Engineer: An exposed phenylalanine sits on a strand in this glutamate-rich site on the ferredoxin subunit of a Polaromonas non-heme iron oxygenase.

The target: MNNDWIKAAEVSEVESDGTFGVELGGQEICLYKLDDGIYATDGKCTHGDAYLAQGFIVEGSLIECPLHEGTFDIKTGAPTGAPCSVALKCHKVKVTDGVIYIHLDR

The starting antibody Fv: VH: QVQLVQSGAEVKKPGASVKVSCKASGYTSDHYDMHWVRQAPGQGLEWMGEISLNSGKTNYNEKFKSRVTMTRDTSTSTVYMELSSLRSEDTAVYYCARSKRYTYIPLWGQGTTVTVSS VL: DIQMTQSPSSLSASVGDRVTITCRASQGIARLLAWYQQKPGKAPKLLIYSASRLKTGVPSRFSGSGSGTDFTFTISSLQPEDIATYYCQQYLFKPYTFGQGTKLEIK

Here is the predicted structure of the unmutated complex.
Amino acid sequence: MNNDWIKAAEVSEVESDGTFGVELGGQEICLYKLDDGIYATDGKCTHGDAYLAQGFIVEGSLIECPLHEGTFDIKTGAPTGAPCSVALKCHKVKVTDGVIYIHLDR
Amino acid sequence: QVQLVQSGAEVKKPGASVKVSCKASGYTSDHYDMHWVRQAPGQGLEWMGEISLNSGKTNYNEKFKSRVTMTRDTSTSTVYMELSSLRSEDTAVYYCARSKRYTYIPLWGQGTTVTVSS
Amino acid sequence: DIQMTQSPSSLSASVGDRVTITCRASQGIARLLAWYQQKPGKAPKLLIYSASRLKTGVPSRFSGSGSGTDFTFTISSLQPEDIATYYCQQYLFKPYTFGQGTKLEIK
């Protein structure tokens, strides 16, 4: 069991409706600031060699892959638009005193 | 607000090395990449490579890979670019610049002029 | 490596003119294209990212469009302070590559 929370970034570093790429524990992670909170997924698109931090949040809660414009649900990781077919891994997030912490899903 | 301040102009002879520094004033996190971009007189911009402030990992343009070394000193918020075996074609302004990971480059240093002449 | 070709290499225009610069990528780069302004003796300044998004604080007379391989940069009404060289740059793949630049002068 892993109870460690890793500091990822300050909330102020992530723009509203925006992405922020970080590397934590040797993993590429993408942070997202949505209207209802901060979310995190693996940072690489599962379809191709692209980084989701290069993409756009669309429809308020989907992340569009920059290479092929396929989409994933940011909150669940589920692929939501072709050609994406393999889910992203999501990571638990907590925000304390303006700091984003992540519990990396193994 | 972060600013990038580079070391001063250099004059070198062919075959020498040059090491340019770039210091960040103001720091929020280490999840940024530092880039080096050069511009020969009257010419365009040429990306030389990058260093991750988080890990120190480098990614060099193959054109320079055998002659360039980029390093960082986290305690002083400073990165360095060293270019060895200088030729007259290396005469250029060398810019350091900072981006979030994998993105466009919004923050640039003032540039450092390196002149290589016999 | 992705080649970025700008057109024209230079142009002259009058204050108030609409100015258009194009940039072509040698392969698809989606919308991962930035435009920079560089004045003599100065570092490049980011104007536009993601092909069409204005950096905060950039005047609205600047705009960009395109995706894939063909991109356009426009100044809707040229001002004296817009004299500069303009560069496109792709950031989808490493190495990052720039167009050769477009030098803009006032008539």

Analyst: Every structure and outcome here is a prediction, with no binding measurements behind it. Numbering runs sequentially along each chain. Residues marked heavy or light are the antibody's, and other numbered residues are the target's.

Engineer: What comes of glutamine in place of heavy His31, isoleucine in place of heavy Asn54, leucine in place of heavy Arg101 and histidine in place of heavy Tyr102?

Analyst: This step is predicted to be beneficial and becomes the current lead. The glutamine still lies against Phe20 and Val22, but hydrogen-bonds to the backbone of Glu23 instead of Ala8. Leucine gives up a salt bridge to Glu28 and covers Gly21 and Val22, a plausible fit for a nonpolar side chain. Histidine keeps tyrosine's hydrogen bonds, and isoleucine only grazes Glu23. No single mutation can take the credit.

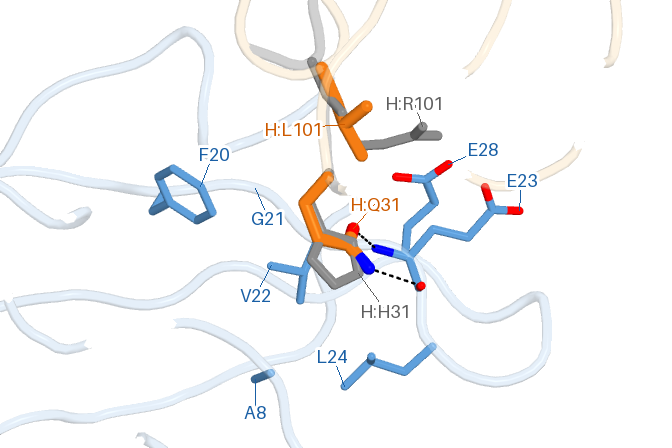
Glutamine in place of heavy His31 and leucine in place of heavy Arg101 (old gray, new orange), with the target's Phe20, Val22 and Glu28 in blue. Each close-up shows one of several predicted models, with close polar atoms joined by dashes; the text follows the consensus of the predictions, so the two can differ.

Engineer: And asparagine in place of heavy Leu101, lysine in place of light Ala30, valine in place of light Arg31 and serine in place of light Tyr91?

Analyst: That scores far below the current lead. No reliable binding arrangement emerges, so I can only infer why: valine cannot reproduce arginine's salt bridges to Glu64 and Glu69, and polar asparagine may suit Val22 poorly.

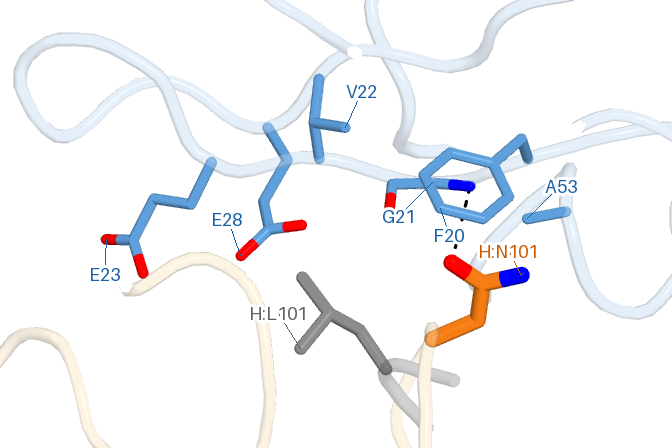
Asparagine in place of heavy Leu101, with Gly21 and Val22.

Engineer: Take asparagine in place of both heavy Tyr27 and heavy Ser29, lysine in place of heavy Gln31 and serine in place of light Tyr91.

Analyst: Those are expected to hurt badly. The asparagines lose hydrogen bonds to Glu10 and Glu13, and lysine leaves Phe20, Val22 and Glu23. A new bond from the serine's backbone to Gln54 apparently cannot compensate.

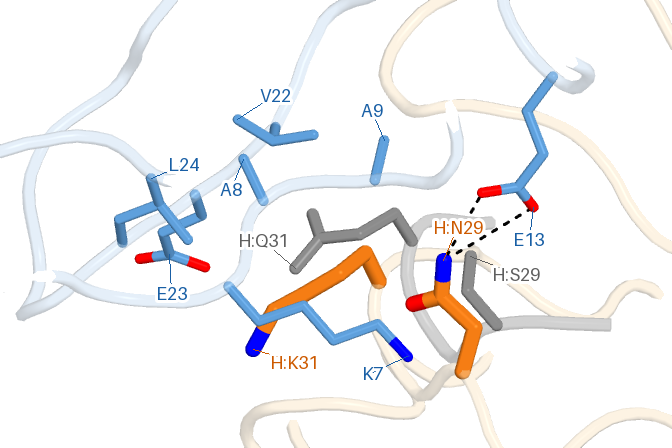
Lysine in place of heavy Gln31 and asparagine in place of heavy Ser29, with Ala8, Glu13 and Val22.

Engineer: What about histidine in place of heavy Tyr32 and phenylalanine in place of light Leu32?

Analyst: The pair is predicted to be neutral and is not kept. Histidine loses tyrosine's hold on Glu13 and Phe20, while the larger phenylalanine reaches beyond Gln54 to Pro66 and Leu67. Loss and gain may cancel.

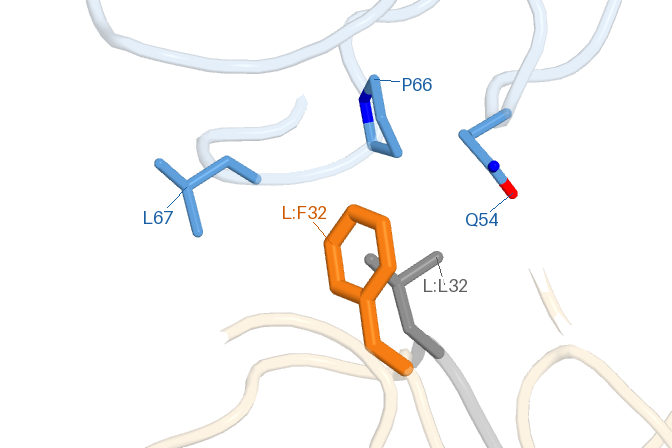
Phenylalanine in place of light Leu32, with Gln54, Pro66 and Leu67.

Engineer: Consider arginine in place of heavy Tyr27, histidine in place of heavy Tyr32, valine in place of heavy His102 and glutamine in place of light Tyr91.

Analyst: This step comes out behind in the prediction. Arginine forms a salt bridge with Glu10, and the new histidine keeps Glu13 and Phe20. But valine lets go of Glu28, Tyr51 and Gln54, probably the greater cost.

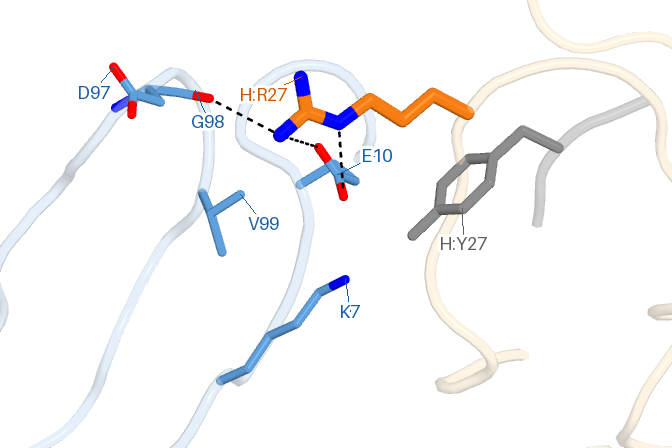
Arginine in place of heavy Tyr27, with Glu10 and Asp97.

Engineer: How about phenylalanine in place of heavy Gln31, asparagine in place of heavy Ile54, serine in place of heavy Pro106 and glycine in place of light Phe93?

Analyst: It scores level with the current lead, which stays. The new ring reaches Leu24 but cannot hydrogen-bond to Glu23. Asparagine does bond to Glu23, perhaps offsetting that. The other two make no lasting contact.

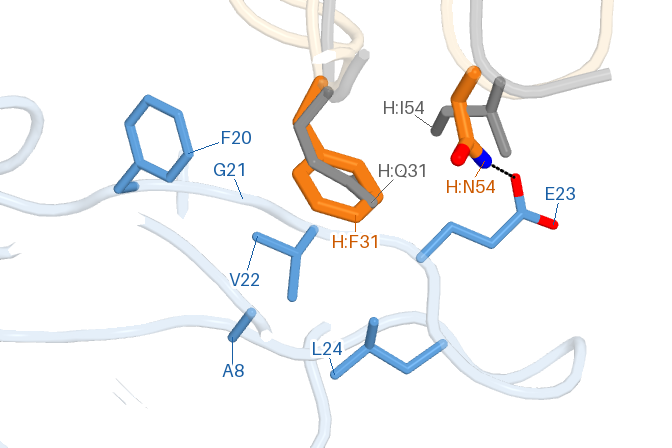
Phenylalanine in place of heavy Gln31 and asparagine in place of heavy Ile54, with Phe20, Glu23 and Leu24.

Engineer: And aspartate in place of light Tyr91, alone?

Analyst: It is expected neither to help nor to hurt. Its backbone bonds to Gln54, which tyrosine only brushes, and light Ser50 meets Phe56, but heavy His102 loses its packing against Gln54.

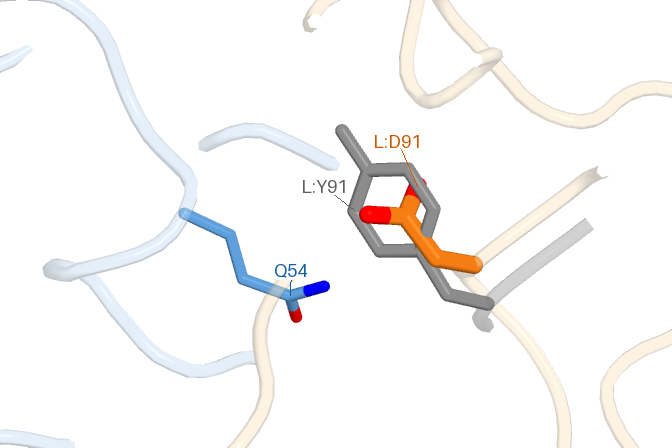
Aspartate in place of light Tyr91, with Gln54.

Engineer: What of threonine in place of light Tyr91?

Analyst: It too is predicted to be neutral, so tyrosine stays. The same contacts are traded, suggesting this side chain matters little.

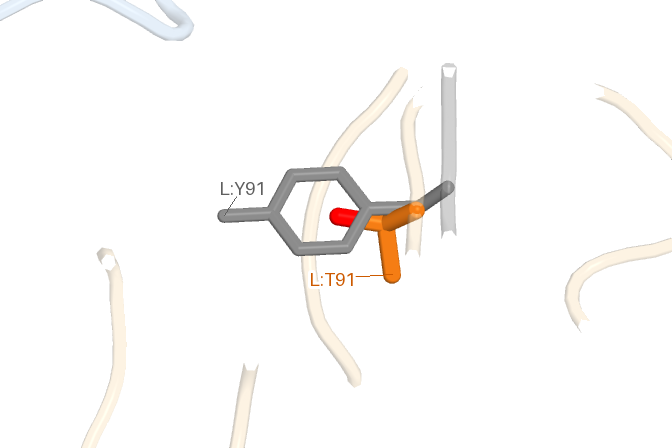
Threonine in place of light Tyr91.

Engineer: Take arginine in place of both heavy Tyr27 and heavy Tyr32, leucine in place of heavy Ser29 and lysine in place of light Tyr91.

Analyst: They are predicted to diminish binding sharply. The current lead's hydrogen bonds to Glu10 and Glu13 are at stake, but no dependable complex shows what replaces them. Adding positive charge near glutamates seems insufficient.

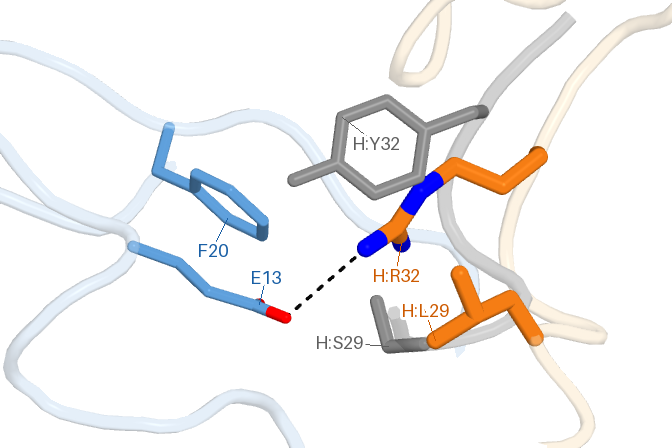
Arginine in place of heavy Tyr32 and leucine in place of heavy Ser29, with Glu13 and Phe20.

Engineer: What does phenylalanine in place of heavy Gln31 do by itself?

Analyst: It is predicted to be deleterious. The ring adds packing against Ala8, Glu23 and Leu24 but forfeits the hydrogen bond to Glu23's backbone. Satisfying that strand's backbone may be worth more than covering extra surface.

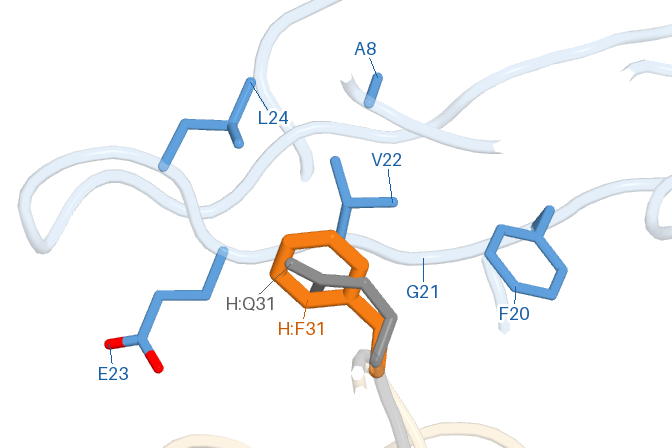
Phenylalanine in place of heavy Gln31, with Ala8, Phe20, Glu23 and Leu24.

Engineer: And glycine in place of heavy Ser29?

Analyst: That comes out ahead in the prediction and joins the current lead. Serine's hydrogen bond to Glu13 gives way to a faint touch, so contacts do not explain the gain. Glycine's flexibility might let the loop settle better.

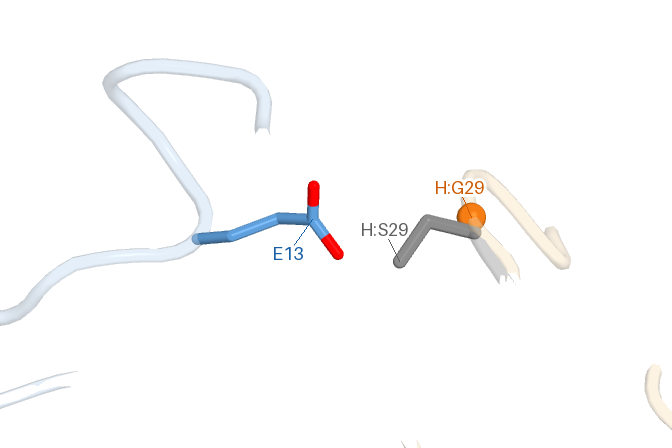
Glycine in place of heavy Ser29, with Glu13.

Engineer: Consider asparagine in place of both heavy Asp30 and heavy Ile54, phenylalanine in place of heavy Gln31 and serine in place of heavy Pro106.

Analyst: The prediction is about even, and nothing carries forward. Heavy Asn54 again bonds to Glu23 as glutamine's bond disappears, and light Lys55 gains a salt bridge to Glu15. Either might offset the phenylalanine.

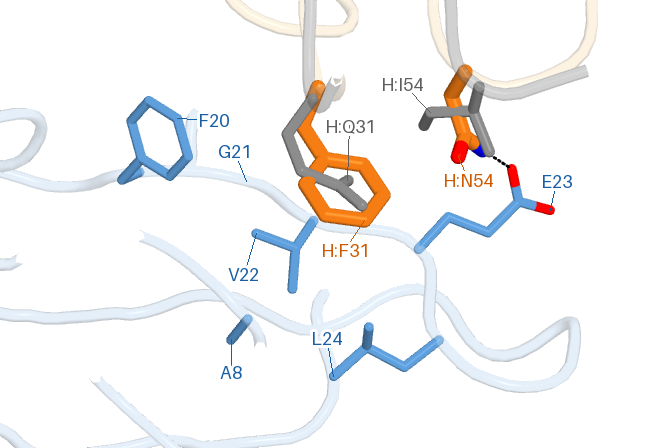
Phenylalanine in place of heavy Gln31 and asparagine in place of heavy Ile54, with Val22, Glu23 and Leu24.

Engineer: What about histidine in place of both heavy Thr28 and heavy Tyr32, asparagine in place of heavy His102 and tyrosine in place of light Arg53?

Analyst: This step scores far below the current lead. Heavy His32 loses Glu13 and Phe20, and asparagine misses Glu28, while the new tyrosine preserves contact with Phe56. Dropping both glutamate bonds may be the cause.

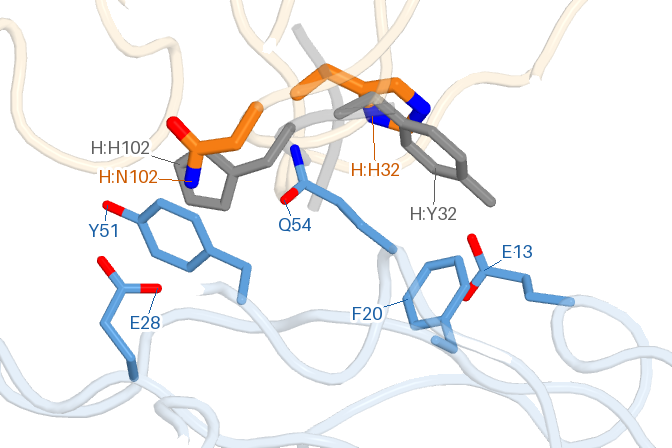
Asparagine in place of heavy His102 and histidine in place of heavy Tyr32, with Glu13, Phe20, Glu28 and Tyr51.

Engineer: And asparagine in place of heavy Ser55 with isoleucine in place of heavy Thr103?

Analyst: Together they are predicted to boost binding, and both enter the current lead. Threonine only skims Ala53, whereas the bulkier isoleucine rests against Gln54, possibly improving the fit. Asparagine brushes Glu23, and heavy Lys100 shifts its hydrogen bond from Thr19's backbone to Glu13's. The two mutations' shares cannot be separated.

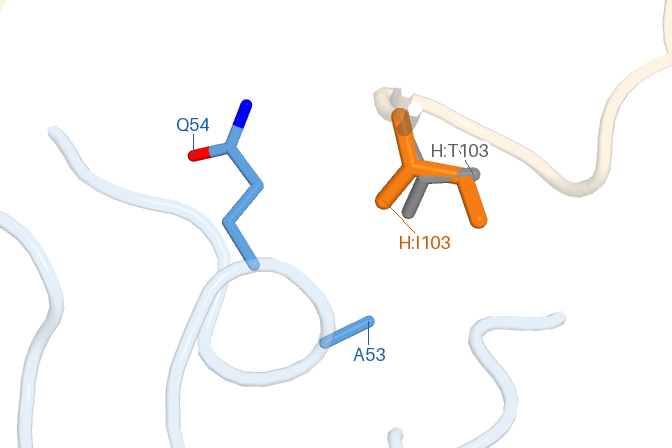
Isoleucine in place of heavy Thr103, with Ala53 and Gln54.

Engineer: How about asparagine in place of heavy Ile54 and leucine in place of heavy Lys100?

Analyst: That is expected to hurt. Leucine still lies against Phe20 but has no amine to bond with Glu13's backbone, a loss that seems to outweigh asparagine's new bond to Glu23's backbone.

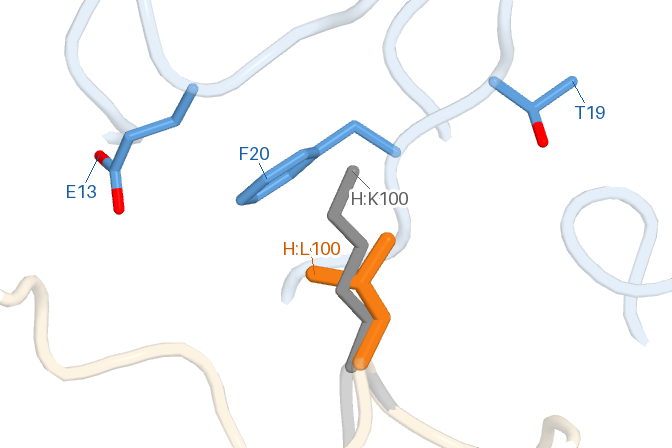
Leucine in place of heavy Lys100, with Glu13, Thr19 and Phe20.

Engineer: Which design is best overall?

Analyst: The one with Gly29, Gln31, Ile54, Asn55, Leu101, His102 and Ile103 in the heavy chain and an unchanged light chain. It scores far above the start, with a confidently predicted interface.

Its sequence: VH: QVQLVQSGAEVKKPGASVKVSCKASGYTGDQYDMHWVRQAPGQGLEWMGEISLINGKTNYNEKFKSRVTMTRDTSTSTVYMELSSLRSEDTAVYYCARSKLHIYIPLWGQGTTVTVSS VL: DIQMTQSPSSLSASVGDRVTITCRASQGIARLLAWYQQKPGKAPKLLIYSASRLKTGVPSRFSGSGSGTDFTFTISSLQPEDIATYYCQQYLFKPYTFGQGTKLEIK

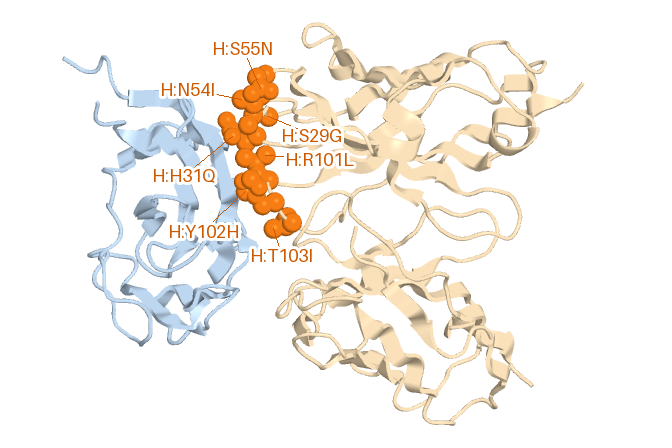
The final complex, target pale blue and antibody pale orange, with side chains that differ from the start as orange spheres.

Engineer: So what does this target want?

Analyst: The predictions favor covering the strand from Phe20 to Val22 while supplying hydrogen bonds around it. Heavy Leu101 offers nonpolar packing, and heavy Gln31, heavy Tyr32 and heavy Lys100 each combine packing with a polar bond. Heavy His102 bonds to Glu28 and lies against Tyr51 and Gln54, with nonpolar heavy Ile103 alongside. Light Arg31 brings positive charge to Glu64 and Glu69, while other light residues cover Phe56, Pro66 and Leu67.

They also favor glycine at heavy position 29 and tolerate some variety at light position 91. They argue against trading hydrogen bonds for nonpolar side chains at heavy positions 31, 100 and 102, though only the first is tested alone, and against piling on positive charge merely because the site is acidic.